The target was the MGS-like domain of the carbamoyl phosphate synthase large chain from Streptococcus agalactiae serotype Ia: LHMPDYGNIVFTVDDTDKEEALELAKVYQSIGYRIYATQGTAIYFDANGLETVLVGKLGENDRNHIPDLIKNGKIQAVINTVGQNNIDNHDALIIRRSAIEQGVPLFTSLDTAHAMFKVLESRAFTLKVLD

The starting design was a 76-residue minibinder: DDDYDVQAFALEDEDGNLLIFANLLPLKNKDSKMGIYFLDAKTKKLSPVITFYFDPYGKLIKTEKFPLPGFDKIFD

The two are predicted to dock like this:
Amino acid sequence: LHMPDYGNIVFTVDDTDKEEALELAKVYQSIGYRIYATQGTAIYFDANGLETVLVGKLGENDRNHIPDLIKNGKIQAVINTVGQNNIDNHDALIIRRSAIEQGVPLFTSLDTAHAMFKVLESRAFTLKVLD
Amino acid sequence: DDDYDVQAFALEDEDGNLLIFANLLPLKNKDSKMGIYFLDAKTKKLSPVITFYFDPYGKLIKTEKFPLPGFDKIFD
Repeated sequence: LHMPDYGNIVFTVDDTDKEEALELAKVYQSIGYRIYATQGTAIYFDANGLETVLVGKLGENDRNHIPDLIKNGKIQAVINTVGQNNIDNHDALIIRRSAIEQGVPLFTSLDTAHAMFKVLESRAFTLKVLD
Repeated sequence: DDDYDVQAFALEDEDGNLLIFANLLPLKNKDSKMGIYFLDAKTKKLSPVITFYFDPYGKLIKTEKFPLPGFDKIFD
């Protein structure tokens, strides 16, 4: 059974959240999502047995950085967290604004991303972009 | 409020009902929240399901759950 609108979900999370994010990424992958991750998150996920598609941070790769992938419709959801000592993360702000501008679901906490998984797991609902 | 971005997105069931996720995302270091609402396609009634409240660091402060048939098991 295919879930409609299987998608690409980007994880770029603070170090303190990576262990919980790994478990969340595994459950999203189990229902058909492909996991994209920035370097630090991708290294952690790969070291713990979860393969990801590596994506660039801002300005490091003209074609495969998160804002560009969002603009081109490649990404269906973004999970981005920041740490208490990094609350003014410049890259996070730009990524978050890109998702908002393009109408891509943005989760700034793992609790709400997990709530979304629970709805998708029920297989009663599919993602729809609001105008 | 000029200090917040608002994002809404939805999931749709087979009957056209919507489960709406509404984010109130601060532009500055403030508390934030996300609400999940059910929109009945026939009656057009919007009912709250659950609201999450967060401190400026994204830590959950509280959850407000609203009884709605069919959703009480999903968000436990």

All structures and binding changes here were computed, reflecting how each modelled interface was rated, and none was measured.

The binder laid four strands against the target. Its first strand paired backbone to backbone with target T126 and K128, while binder F9, L11, L19 and F21 covered a hydrophobic patch that included target F107, M116, V119 and F125. Binder Q7 and N23 hydrogen-bonded to the target backbone around L106. Each step made replacements in the best design so far.

The first step was M34F, on the third strand, where methionine had touched target F107 and T112. Predicted affinity rose, and F34 was kept. The ring met the same two residues, probably filling the space more snugly, and binder F52 gained contact with target D111.

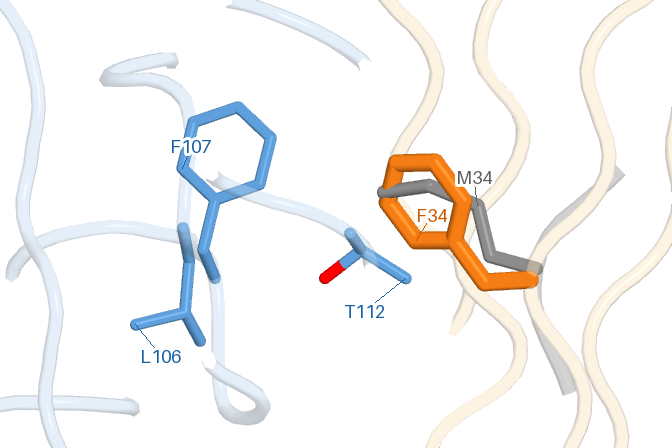
M34F is shown near target L106, F107 and T112, with the old side chain gray, the new one orange and target residues blue. The close-ups each come from a single predicted structure, whose polar contacts are dashed; some don't hold up in repeat predictions, and the text doesn't count them.

D13Y+F34N replaced that ring along with a first-strand aspartate resting on target F125. The pair ranked far lower. Binder Y13 still met target F125, but N34 reached only target T112. Losing nonpolar cover over target F107 was a plausible cost, though the two effects could not be separated.

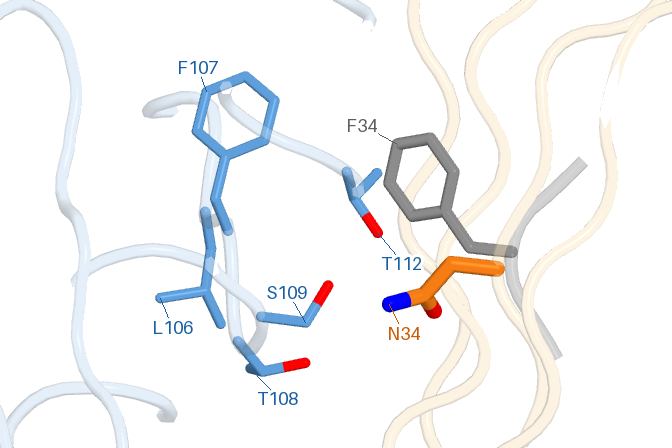
F34N is shown beside target F107, S109 and T112.

N23Q+F54H changed the second-strand asparagine bonded to target L106 and a fourth-strand ring lying on target S109 and T112. It was predicted to boost binding, and both replacements were carried forward. Binder Q23 kept the backbone bond, H54 hydrogen-bonded to target S109 and D111, and binder K59 gained a salt bridge to target D17. Histidine seemed to suit this polar patch, although either replacement could have contributed.

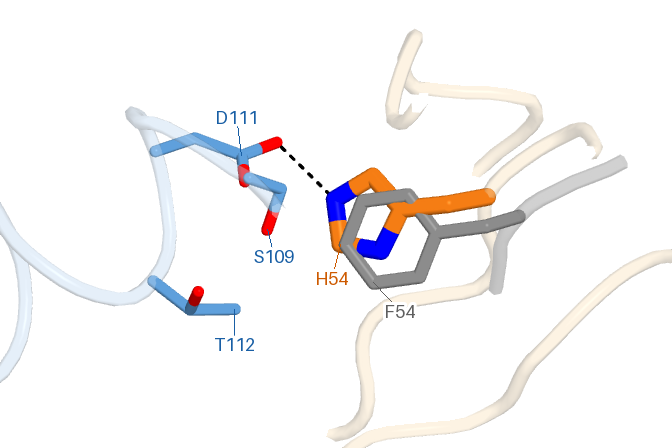
F54H is shown with target S109, D111 and T112.

In A8L+F34H, the old first-strand alanine had grazed target L130, and the phenylalanine had covered target F107 and T112. The variant came out far behind in the prediction. It could not be placed reliably on the target, so no contacts were available to explain why.

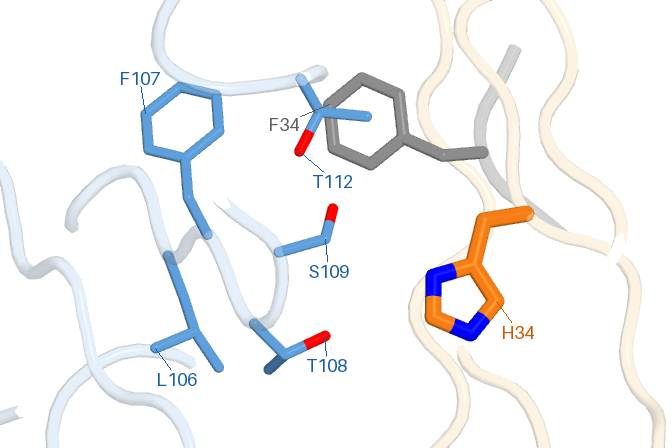
F34H, laid onto the earlier design's pose, is shown near target F107 and T112.

Next came L18K+L27I, at a second-strand leucine touching target K128 and a loop leucine with no consistent partner. Predicted affinity was essentially unchanged, and the pair was not adopted. Neither new side chain held a target contact, suggesting that the one with target K128 mattered little.

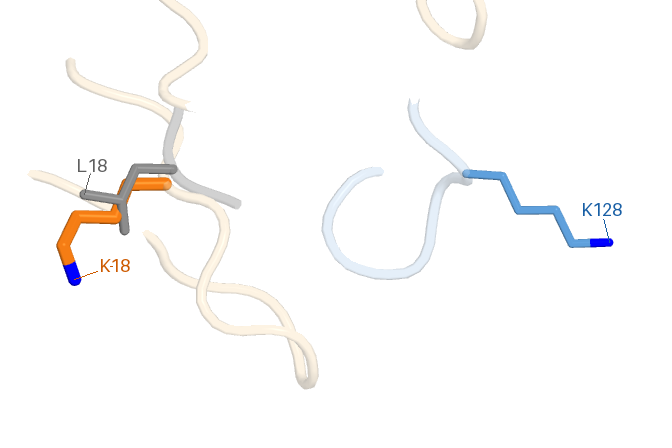
L18K is shown with target K128.

D5L+F34W+F75W altered an aspartate salt-bridged to target R97, the ring on target F107 and T112, and a loop ring on target A115 and V119. It ranked lower. Binder L5 touched target R97 without the charge pairing, W34 extended to target A115, and W75 lost target V119. The missing charge or the added bulk may have been responsible.

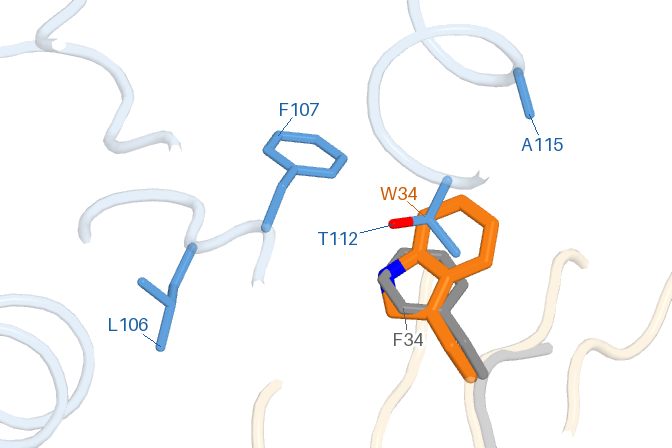
F34W is shown among target F107, T112 and A115.

Q7L+F9E+L19P involved a glutamine bonded to the backbone of target V104 and L106, a ring on target P105, F107 and M116, and a leucine on target V119 and F125. Predicted affinity fell sharply. The binder shifted, bringing its L7 and E9 to the start of the target chain and leaving its P19 without a partner. Each change had a plausible cost: leucine's side chain cannot hydrogen-bond, glutamate suits a greasy patch poorly, and proline disrupts strands.

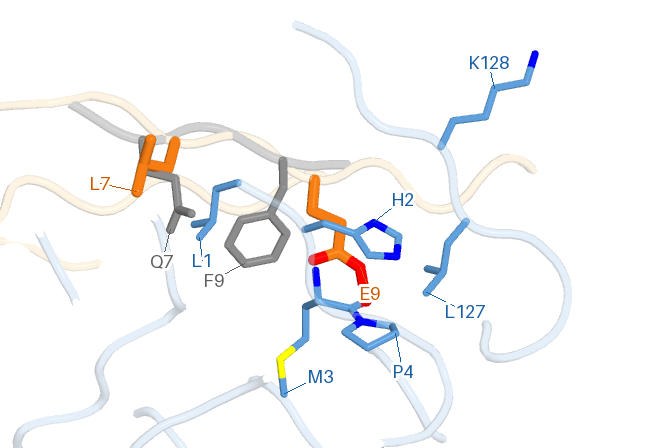
F9E and Q7L are shown near target L1, H2 and M3, with the old binder laid onto the new pose.

L24I+L27I+S47N changed residues in the second strand, a loop and the fourth strand, none in regular contact with the target. The trio came out ahead in the prediction and became the best design so far. Binder I27 now touched target L93, while the other two stayed off the interface. That hydrophobic contact may have helped, but L27I alongside L18K had produced neither the contact nor a gain, so the cause remained uncertain.

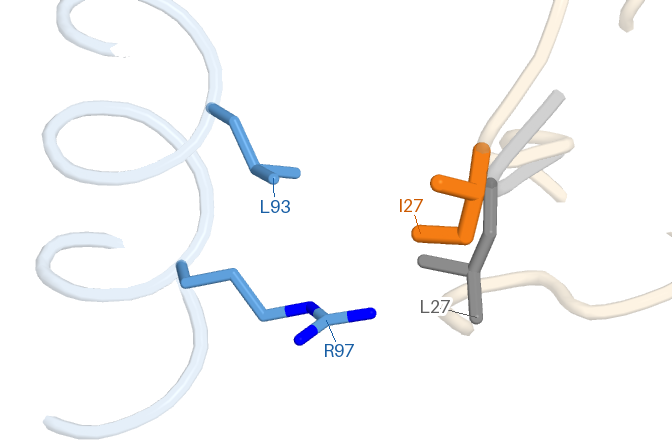
L27I is shown with target L93 and R97.

Q23I+N29Q replaced the glutamine bonded to target L106 and a loop asparagine against target I87. It was predicted to diminish binding greatly. Binder Q29 kept its neighbour, whereas binder I23 traded the hydrogen bond for contact with target F107, probably leaving a backbone group unsatisfied.

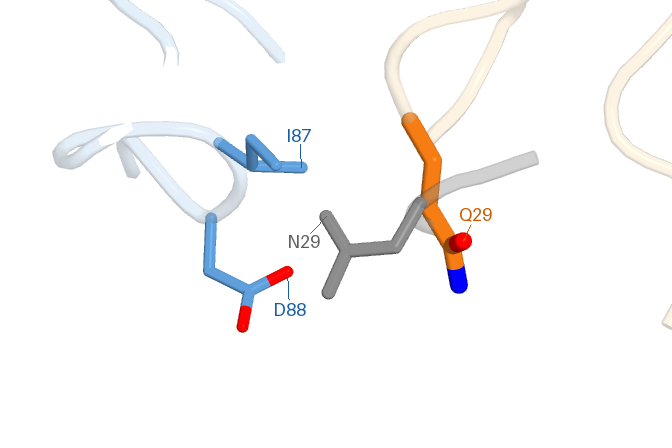
N29Q is shown beside target I87 and D88.

In E12I+L39F+G58N, the glutamate had paired through its backbone with target T126, the third-strand leucine had no regular partner, and the loop glycine had brushed target T108 and S109. This design ranked far lower. The backbone pairing survived, and binder F39 and N58 made no lasting target contact. The contacts offered no clear explanation.

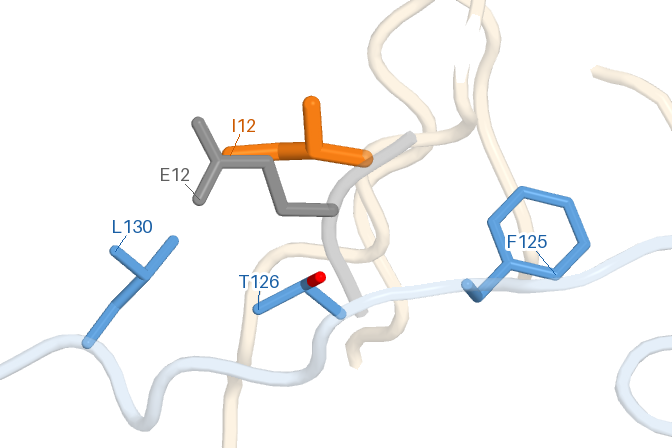
E12I is shown with target F125, T126 and L130.

L18A+I27L+F34M shortened a leucine by then clear of the target and restored the starting residues where isoleucine met target L93 and phenylalanine met target F107 and T112. Predicted affinity fell. Binder L27 lay against target R96 and R97, while binder M34 kept the ring's partners. The result agreed with the first step's preference for phenylalanine.

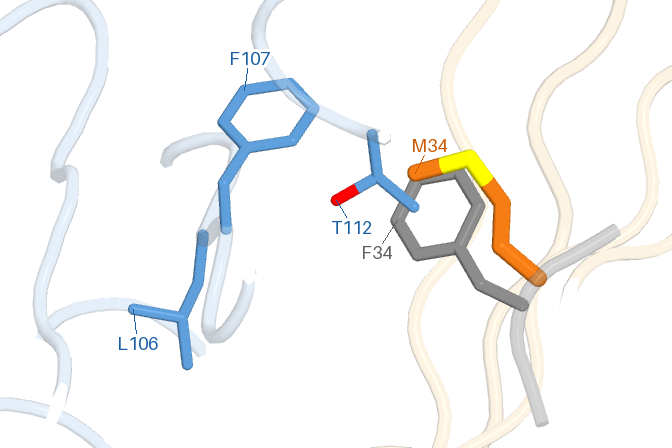
F34M is shown near target L106, F107 and T112.

F9Y+L11M changed two first-strand residues: the ring on target P105, F107 and M116, and the leucine among target V119, L120 and F125 to L127. The prediction put it far behind. Binder Y9 lost target M116, and binder M11 touched only target M116 and L120. Even conservative replacements apparently upset this close fit.

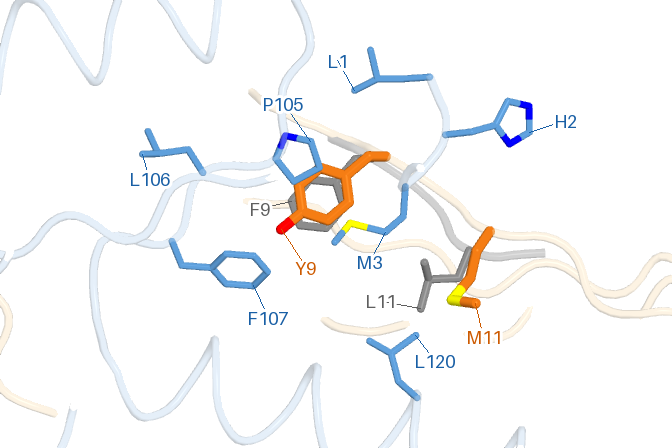
L11M and F9Y are shown with target residues including P105, F107 and L120.

E14K+N29L+P56K lay entirely in loops, where the glutamate had skimmed target A124, the asparagine had rested on target I87, and the proline had grazed target V82 and I87. It was predicted to diminish binding. Binder L29 moved to target V82, N89 and L93, and the lysines made only glancing contact. Removing proline may have loosened its loop.

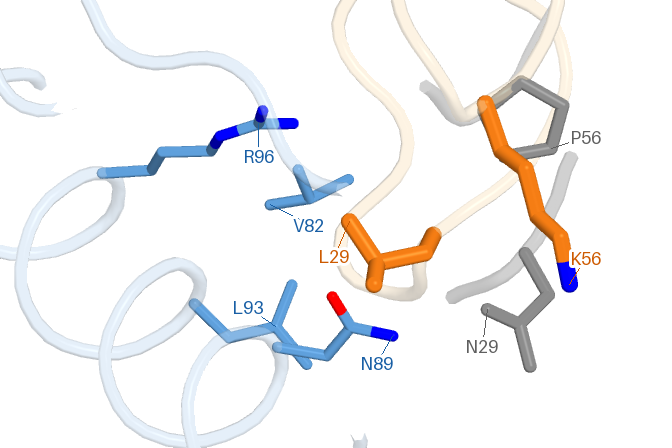
N29L and P56K are shown near target V82, N89 and L93, with the old binder laid onto the new pose.

D13Q, made alone, replaced the aspartate on target F125. It ranked lower, although glutamine kept that contact. The short, negatively charged side chain may have suited the strand's end better, which would also fit the earlier variant containing D13Y.

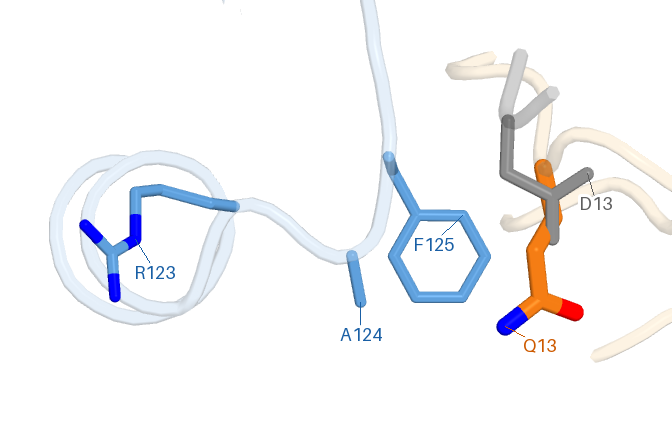
D13Q is shown beside target R123, A124 and F125.

F34R exchanged only the ring on target F107 and T112. Predicted affinity fell steeply. Arginine hydrogen-bonded to target T108 but left F107, and binder H54 lost its bond to target S109. A new polar contact apparently could not repay the lost hydrophobic packing.

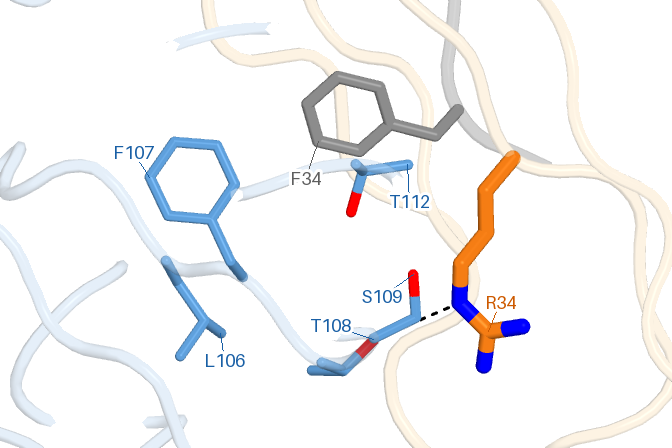
F34R is shown with target F107, T108, S109 and T112.

F9H+L11V+F21Y changed the ring over target P105, F107 and M116, the leucine beside target V119 and F125, and a second-strand ring on target M116. It came out far behind in the prediction. The binder shifted and lost its backbone pairing with target T126. Its H9 met target G103 and P105, its Y21 met target P105 and M116, and its V11 lost contact. Smaller or more polar side chains probably covered the patch poorly.

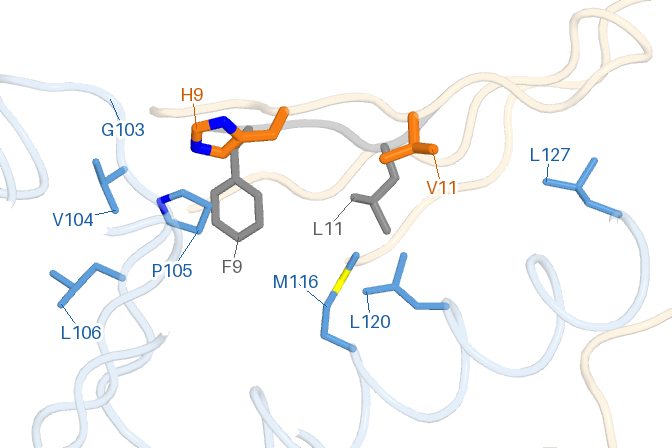
L11V and F9H are shown with target residues including G103, P105, M116 and L120.

The best design overall carried N23Q+L24I+L27I+M34F+S47N+F54H and ranked far higher than the start, with a confidently predicted interface: DDDYDVQAFALEDEDGNLLIFAQILPIKNKDSKFGIYFLDAKTKKLNPVITFYHDPYGKLIKTEKFPLPGFDKIFD

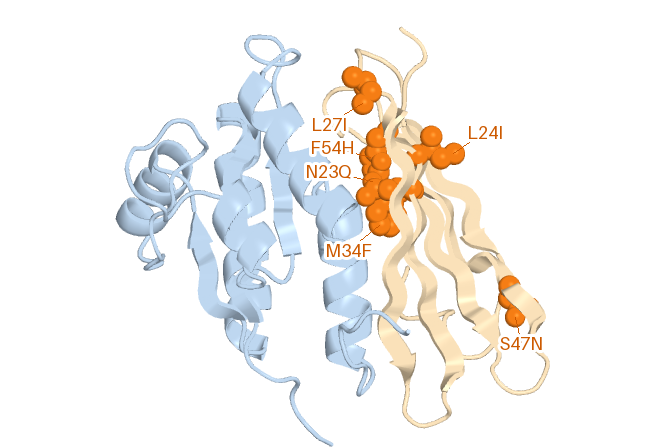
The final complex is shown with the target pale blue, the binder pale orange and side chains that differ from the start as orange spheres.

The predictions favored a hydrophobic centre, with binder F9, L11, L19 and F21 covering the target surface formed by P105, F107, M116, V119 and F125. At binder position 34, facing target F107 and T112, phenylalanine beat methionine and arginine directly, and combinations containing asparagine, histidine or tryptophan there also trailed.

Around that centre, the favored design matched polar groups. Binder Q7 and Q23 bonded to the target backbone around L106, binder H54 to target S109 and D111, and the backbone of binder E12 to target T126. Binder D5 and K59 paired with the opposite charges of target R97 and D17, and aspartate was preferred at binder position 13. The predictions argued against adding charge or polarity to the centre, reshaping its close-fitting side chains, or exchanging the backbone-binding glutamines for nonpolar residues, though much of that evidence came from combined replacements.